# Nanobody replacements against a Helicobacter DUF1018 domain-containing protein

Target sequence: MQKLTPIQELERKRLIAGIHIKKEELGMAEIQYRDLLWARYKVESSKELNLKDLRDFANYLGFFPKKAIQKPNEVGGATDAQIQTILKAYKVVAEDKSELGLRKFIKRIVGRLPLYLESLSLIEAQKVIIGLKKWQENKKD

Starting nanobody, numbered sequentially like the target: QVQLVESGGGLVQPGRSLRLSCAASGYKLSYYTTAWYRQAPGKQRELVASIDPFGNINYADSVKGRFTISRDNGKNTVYLQMNSLKPEDTAVYYCNVPSFDYWGQGTQVTVSS

The predicted pose of the binder on its target:
Amino acid sequence: MQKLTPIQELERKRLIAGIHIKKEELGMAEIQYRDLLWARYKVESSKELNLKDLRDFANYLGFFPKKAIQKPNEVGGATDAQIQTILKAYKVVAEDKSELGLRKFIKRIVGRLPLYLESLSLIEAQKVIIGLKKWQENKKD
Amino acid sequence: QVQLVESGGGLVQPGRSLRLSCAASGYKLSYYTTAWYRQAPGKQRELVASIDPFGNINYADSVKGRFTISRDNGKNTVYLQMNSLKPEDTAVYYCNVPSFDYWGQGTQVTVSS
């Protein structure tokens, strides 16, 4: 079983739940469901599927996450200017110029990573900005 | 409310063009990676194109040179311009934001003679 990131593990759990919801909505007998899994993926349970196949199976059954997604929390305060500064500074200073690299850096500085960058507090965003400035200053040496 | 809405699909003849849109509300698209995927009947869902917050763009080899991903931050929308369409491009196209586990309903693109 491959090791998944926390975000990927959340996706996996949601896909499995969505598949079972669609199975019930479609009125599939347990035998039909297992035969489908075996025919398509050579497994007996959706829990045996890797993330790629879970996405495929959810799609095949018609489960699409189209719901209105509420922000996890209305507590925030980080301004667009702060977030744009973080993005620009990270692009300049980092060797790993990826969204995953940025999210790892933010988590290291503030001790958490909300799902949305907009949900960082003003103070948290400022800490990240300061961390990036210090990183940039250290590279000059 | 956070929402992600795909549009722009349709039925077209080979060699024609379509422009798909992925409009977001409730969050800033420019902060996150947005990707277009497609799935043809009986096939695995495949990545078509992606654009990240830093402007890095990736394309599947099968569409490179024909498709262009772009982002309009003012409209909070990501586009997929699909030129020189082929029957092989027939699929349901989905936009996705990997960080949020968001998949749209998809928009059907059918390319047939």
């Amino acid at each position: 079983m491959q090791k998944l990131t926390p975000i990927q593990e959340l996706e996996r759990k949601r896909l499995i739940a969505g598949i079972h919801i669609k199975k019930e909505e479609l009125g599939m007998a347990e035998i039909q469901y297992r035969d489908l899994l075996w025919a398509r993926y050579k497994v007996e349970s959706s829990k045996e599927l890797n993330l790629k196949d879970l996405r495929d199976f959810a799609n095949y059954l018609g489960f699409f996450p189209k719901k209105a997604i509420q922000k996890p929390n209305e507590v925030g305060g980080a301004t667009d200017a702060q977030i744009q500064t973080i993005l620009k500074a990270y692009k300049v200073v980092a060797e790993d110029k990826s969204e995953l690299g940025l999210r790892k850096f933010i988590k290291r500085i503030v001790g958490r990573l909300p799902l949305y960058l907009e949900s960082l507090s003003l103070i948290e965003a400022q800490k990240v900005i300061i961390g990036l400035k210090k990183w940039q200053e250290n590279k000059k040496d | 409310q956070v929402q992600l809405v795909e549009s722009g699909g349709g039925l077209v003849q080979p060699g024609r063009s379509l422009r798909l849109s992925c409009a977001a509300s409730g969050y800033k698209l420019s902060y996150y990676t947005t990707a277009w995927y497609r799935q043809a009947p009986g096939k695995q869902r495949e990545l078509v194109a992606s654009i990240d917050p830093f402007g890095n763009i990736n394309y599947a080899d099968s569409v490179k040179g024909r498709f262009t991903i772009s982002r309009d931050n003012g409209k909070n929308t990501v586009y997929l311009q699909m030129n020189s369409l082929k029957p092989e491009d027939t699929a349901v196209y989905y936009c996705n934001v990997p960080s949020f586990d968001y998949w749209g309903q998809g928009t059907q693109v059918t390319v047939s003679s």

All structures and outcomes here reflect a computational model's view of the interface, not laboratory measurement.

## Trial 1: F54Y/N56D/P98V

The binder with F54Y/N56D/P98V is predicted to outbind the starting design, the initial baseline. In CDR2, D56 trades a hydrogen bond to the target's K97 backbone for a salt bridge with target K91. Y54 still packs against target L87 and K91 but gives up F54's other contacts, and V98 in CDR3 finds no steady partner. The new charge pair may help, though a shifted pose and three simultaneous replacements obscure the cause. All three carry forward.

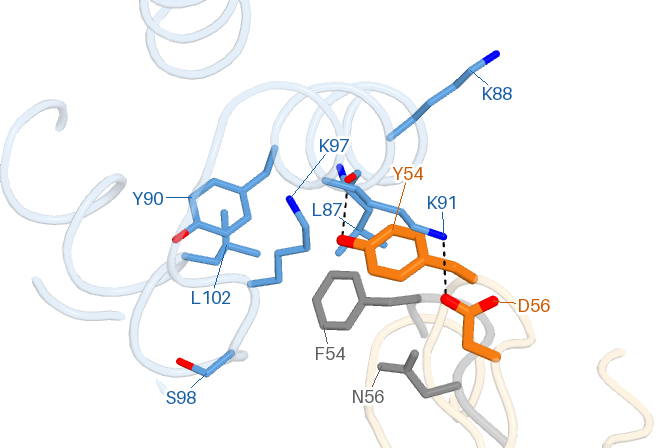
F54Y/N56D near target L87, K91 and K97, with old side chains gray, new ones orange and target residues blue. Throughout, dashed lines are the polar contacts of just the one model drawn; some don't hold up in repeat predictions, and the text doesn't count them.

## Trial 2: F100I/Y102L

F100I/Y102L improves predicted affinity over the baseline. In CDR3, the branched I100 lies against target L115 and Y116, as the phenylalanine did. L102 drops the tyrosine's contact with target Q70, and binder K28 loses a salt bridge to target D80. Isoleucine may fit its hydrophobic patch better, but the contacts do not explain the gain. Both replacements join the baseline.

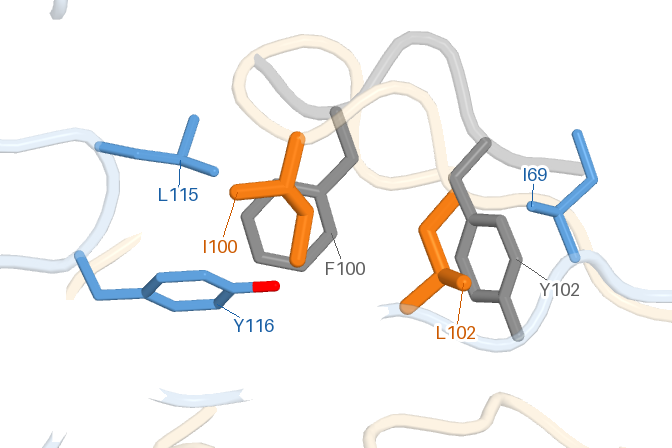
F100I/Y102L near target I69, L115 and Y116, with the old binder superimposed on the new pose.

## Trial 3: P53Q/V98P/I100F

Carrying P53Q/V98P/I100F, the binder is greatly impaired in predicted binding relative to the baseline. V98 has by now settled against target D35 and L36, and proline loses both contacts. F100 additionally reaches target I69, while Q53 in CDR2 keeps proline's contact with target L87. The pose shifts, and binder Y32 leaves target Y116. Lost packing may outweigh the gains, and the baseline stands.

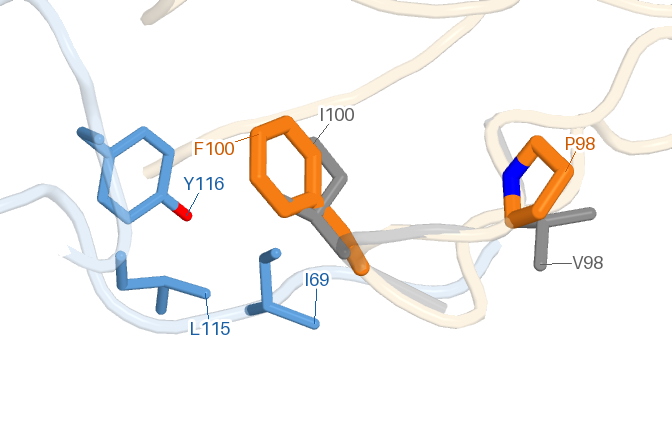
I100F/V98P with target I69, L115 and Y116, the old binder overlaid on the new pose.

## Trial 4: Y32D/V98L

Y32D/V98L likely makes a far poorer binder than the baseline, and the model cannot place it reliably. Y32 in CDR1 packs against target E99, Y116 and E118 and hydrogen-bonds to E118 and the L117 backbone. Aspartate removes the ring and brings negative charge toward two glutamates, a plausible penalty. Leucine also adds bulk beside target D35 and L36. Neither is kept.

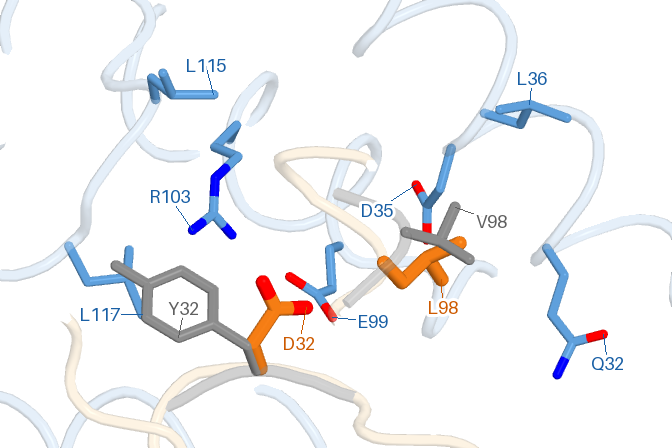
Y32D/V98L superimposed on the earlier pose, near target D35, L36, E99 and L117.

## Trial 5: Y31H/T33N/S50G

The predicted effect of Y31H/T33N/S50G is much weaker target engagement than the baseline's. In CDR1, H31 loses tyrosine's hydrogen bond to target D80 and its packing on L117, bonding instead to target Q84 and E118. N33 keeps the backbone hydrogen bond to target E99 but loses threonine's side-chain bond. G50 in CDR2 removes only a glancing contact with target Q32. The new bonds apparently fail to compensate, and the set is dropped.

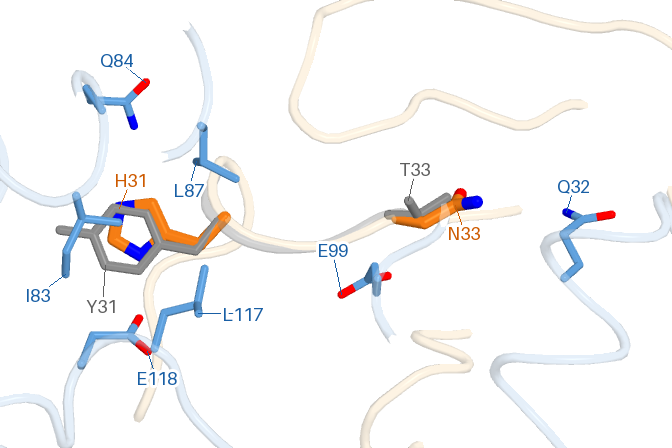
Y31H/T33N beside target I83, Q84, E99 and E118.

## Trial 6: Y32W

With Y32W, the binder appears to bind far less tightly than the baseline, and no dependable pose is predicted. This single replacement shows that an aromatic ring is not enough. Tryptophan is bulkier and lacks the hydroxyl that tyrosine offers to target E118 and the L117 backbone, so both shape and bonding probably matter. Y32 stays.

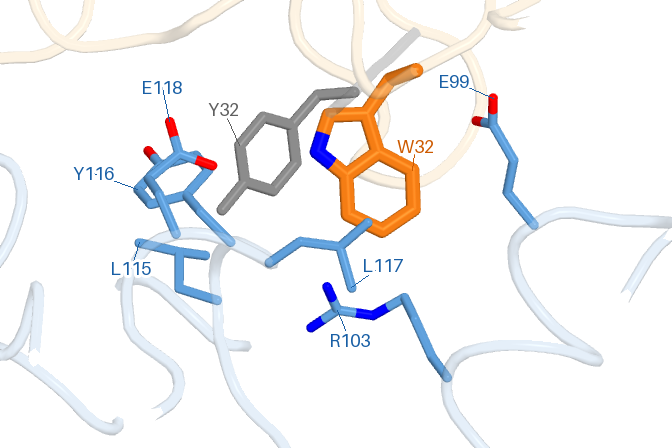
Y32W among target E99, Y116, L117 and E118.

## Trial 7: Y32F/Y54Q

The binder with Y32F/Y54Q is predicted to underperform the baseline badly, with its placement uncertain. Phenylalanine keeps the ring at position 32 but cannot make tyrosine's side-chain hydrogen bonds. Glutamine removes the ring that rests on target L87 and K91. Either loss could be responsible, and both replacements are discarded.

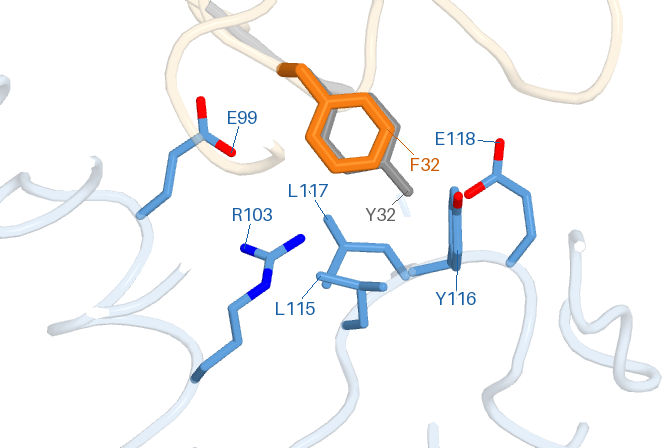
Y32F overlaid on the earlier pose, near target Y116, L117 and E118.

## Trial 8: S30I/Y32D/T33S

S30I/Y32D/T33S sharply weakens predicted affinity relative to the baseline and leaves the pose unresolved. Isoleucine cannot reproduce S30's hydrogen bond to target Q84, and aspartate again replaces the Y32 ring at an acidic site. Serine retains the hydroxyl T33 uses to bond with target E99, so it looks the mildest of these CDR1 changes, but its effect is not isolated. The baseline stands.

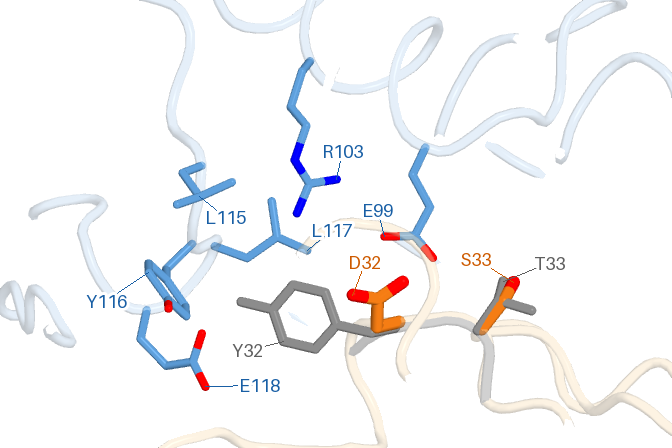
Y32D/T33S superimposed on the earlier pose, near target E99, L117 and E118.

## Trial 9: Y31R/D56S/L102Q

Carrying Y31R/D56S/L102Q, the binder is severely impaired in modelled binding against the baseline and has no reliable pose. Arginine might pair with target D80 or E118, but it sacrifices the ring that covers target I83 and L117. Serine forfeits the salt bridge to target K91, while Q102 replaces a leucine with no steady contact. The first two seem the likelier causes. None is kept.

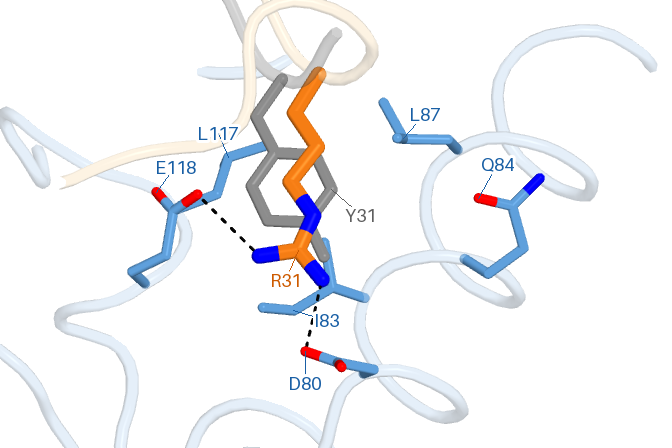
Y31R near target D80, I83, L117 and E118.

## Trial 10: Y32D/V98T

Y32D/V98T is likely a much poorer binder than the baseline, again without a trustworthy pose. Threonine matches valine's shape but brings a polar group to the contact with target D35 and L36. Every variant containing Y32D has fared this badly, so the result says little about T98 itself. Both are dropped.

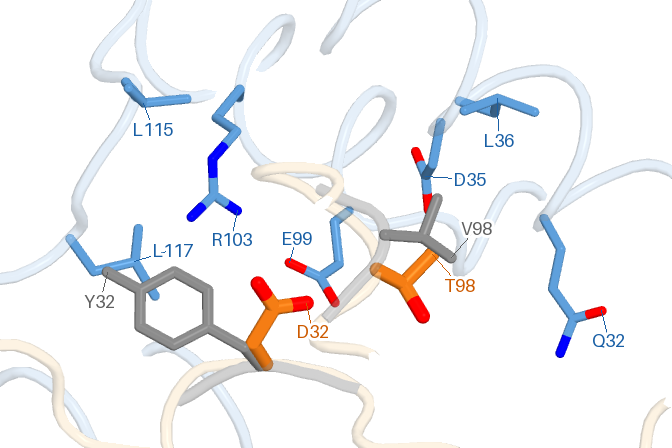
Y32D/V98T overlaid on the earlier pose, beside target D35, L36, E99 and L117.

## Trial 11: P53L

The computed effect of P53L is improved target engagement relative to the baseline. Leucine retains proline's packing against target L87 and extends to target E99. Its neighbor Y54 gains a hydrogen bond to the target's K97 backbone, although binder S30 loses its bond to target Q84. A longer nonpolar side chain probably fills this space better, and removing proline may let CDR2 adjust. L53 enters the baseline.

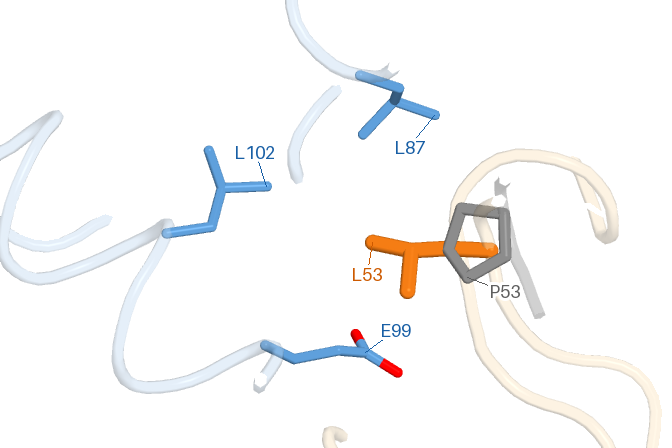
P53L beside target L87, E99 and L102.

## Trial 12: Y54K/V98N

With Y54K/V98N, the binder is expected to bind far less tightly than the baseline, and its pose is doubtful. Y54 now packs against target L87, K91 and K97. Lysine removes that broad ring surface and puts positive charge near two target lysines. Asparagine makes the contact with target D35 and L36 more polar. Either could hurt, and neither is kept.

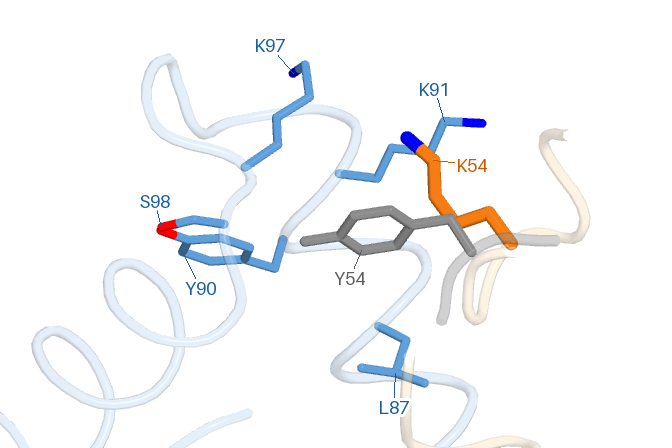
Y54K superimposed on the earlier pose, near target L87, K91 and K97.

## Trial 13: Y54R

The binder with Y54R is predicted to fall far short of the baseline and cannot be docked with confidence. Here the change at position 54 stands alone. Arginine probably cannot replace the ring's packing on target L87 and the nonpolar stems of K91 and K97, and charge repulsion may add to the cost. Y54 stays.

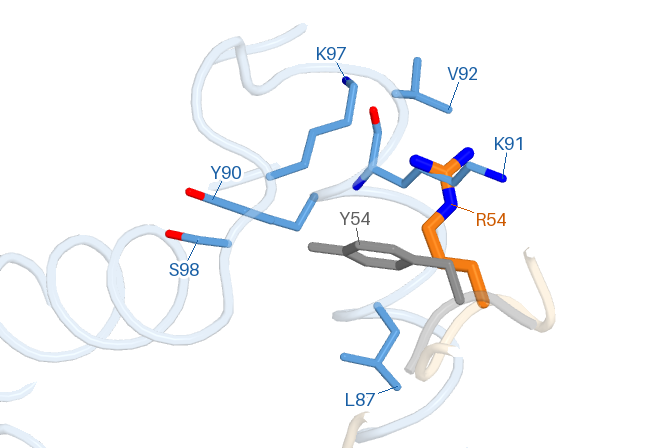
Y54R overlaid on the earlier pose, near target L87, Y90, K91 and K97.

## Trial 14: Y31V/I100W

Y31V/I100W greatly weakens predicted affinity compared with the baseline, leaving no credible pose. Valine cannot make Y31's hydrogen bond to target D80 and is probably too short to span target I83, L117 and E118. Tryptophan may crowd target L115 and Y116, where isoleucine fits. The effects cannot be separated, and both replacements are dropped.

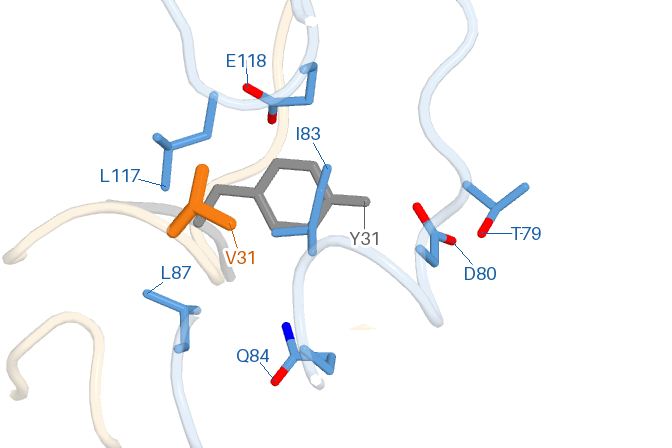
Y31V near target D80, I83, L117 and E118.

## Trial 15: Y32K/S50H/Y54D

Carrying Y32K/S50H/Y54D, the binder is heavily impaired in predicted binding relative to the baseline, with no settled pose. The charges look complementary, with K32 near target E118 and D54 near target K91 and K97. Yet both remove tyrosine rings, suggesting that charge cannot substitute for their packing. H50 also adds bulk where serine only grazes target Q32. The baseline is retained.

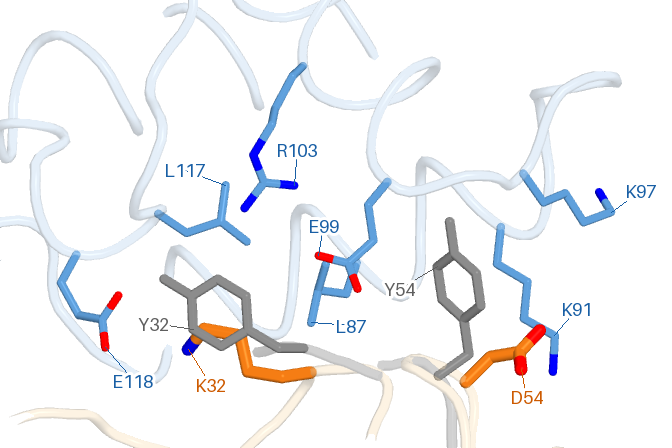
Y32K/Y54D superimposed on the earlier pose, near target K91, K97, E99 and E118.

## The overall best design

The best design comes from trial 11 and carries P53L/F54Y/N56D/P98V/F100I/Y102L. It is predicted to bind far better than the start, and its interface is modelled with confidence.

Final sequence: QVQLVESGGGLVQPGRSLRLSCAASGYKLSYYTTAWYRQAPGKQRELVASIDLYGDINYADSVKGRFTISRDNGKNTVYLQMNSLKPEDTAVYYCNVVSIDLWGQGTQVTVSS

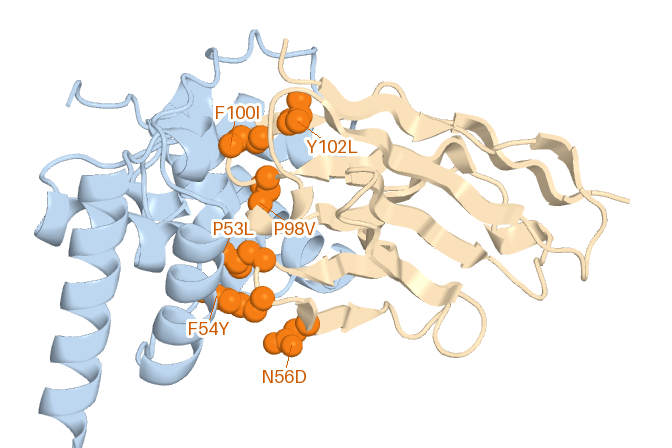
The final complex, with the target pale blue, the binder pale orange and side chains that differ from the start as orange spheres.

## What this target wants from a binder

In CDR1, the predictions favor tyrosines at 31 and 32, which combine ring packing with hydrogen bonds along target D80, I83 and Y116 through E118. They also favor keeping T33, whose backbone and hydroxyl both bond to target E99.

In CDR2, they favor leucine at 53 against target L87 and E99, an aromatic ring at 54 against target L87, K91 and K97, and aspartate at 56 to pair with target K91. In CDR3, they favor compact, branched side chains: V98 on target D35 and L36, and I100 on target L115 and Y116. Framework residues, including R45, Y94 and W103, add contacts with target Y60 and F64 but go untested.

The predictions argue against trading the interface tyrosines for charged or small residues, even when the charges look complementary, and against tryptophan at 32. The evidence is firmest for L53, Y32 and Y54, where single replacements isolate the effect. The other preferences are inferred from contacts and grouped changes.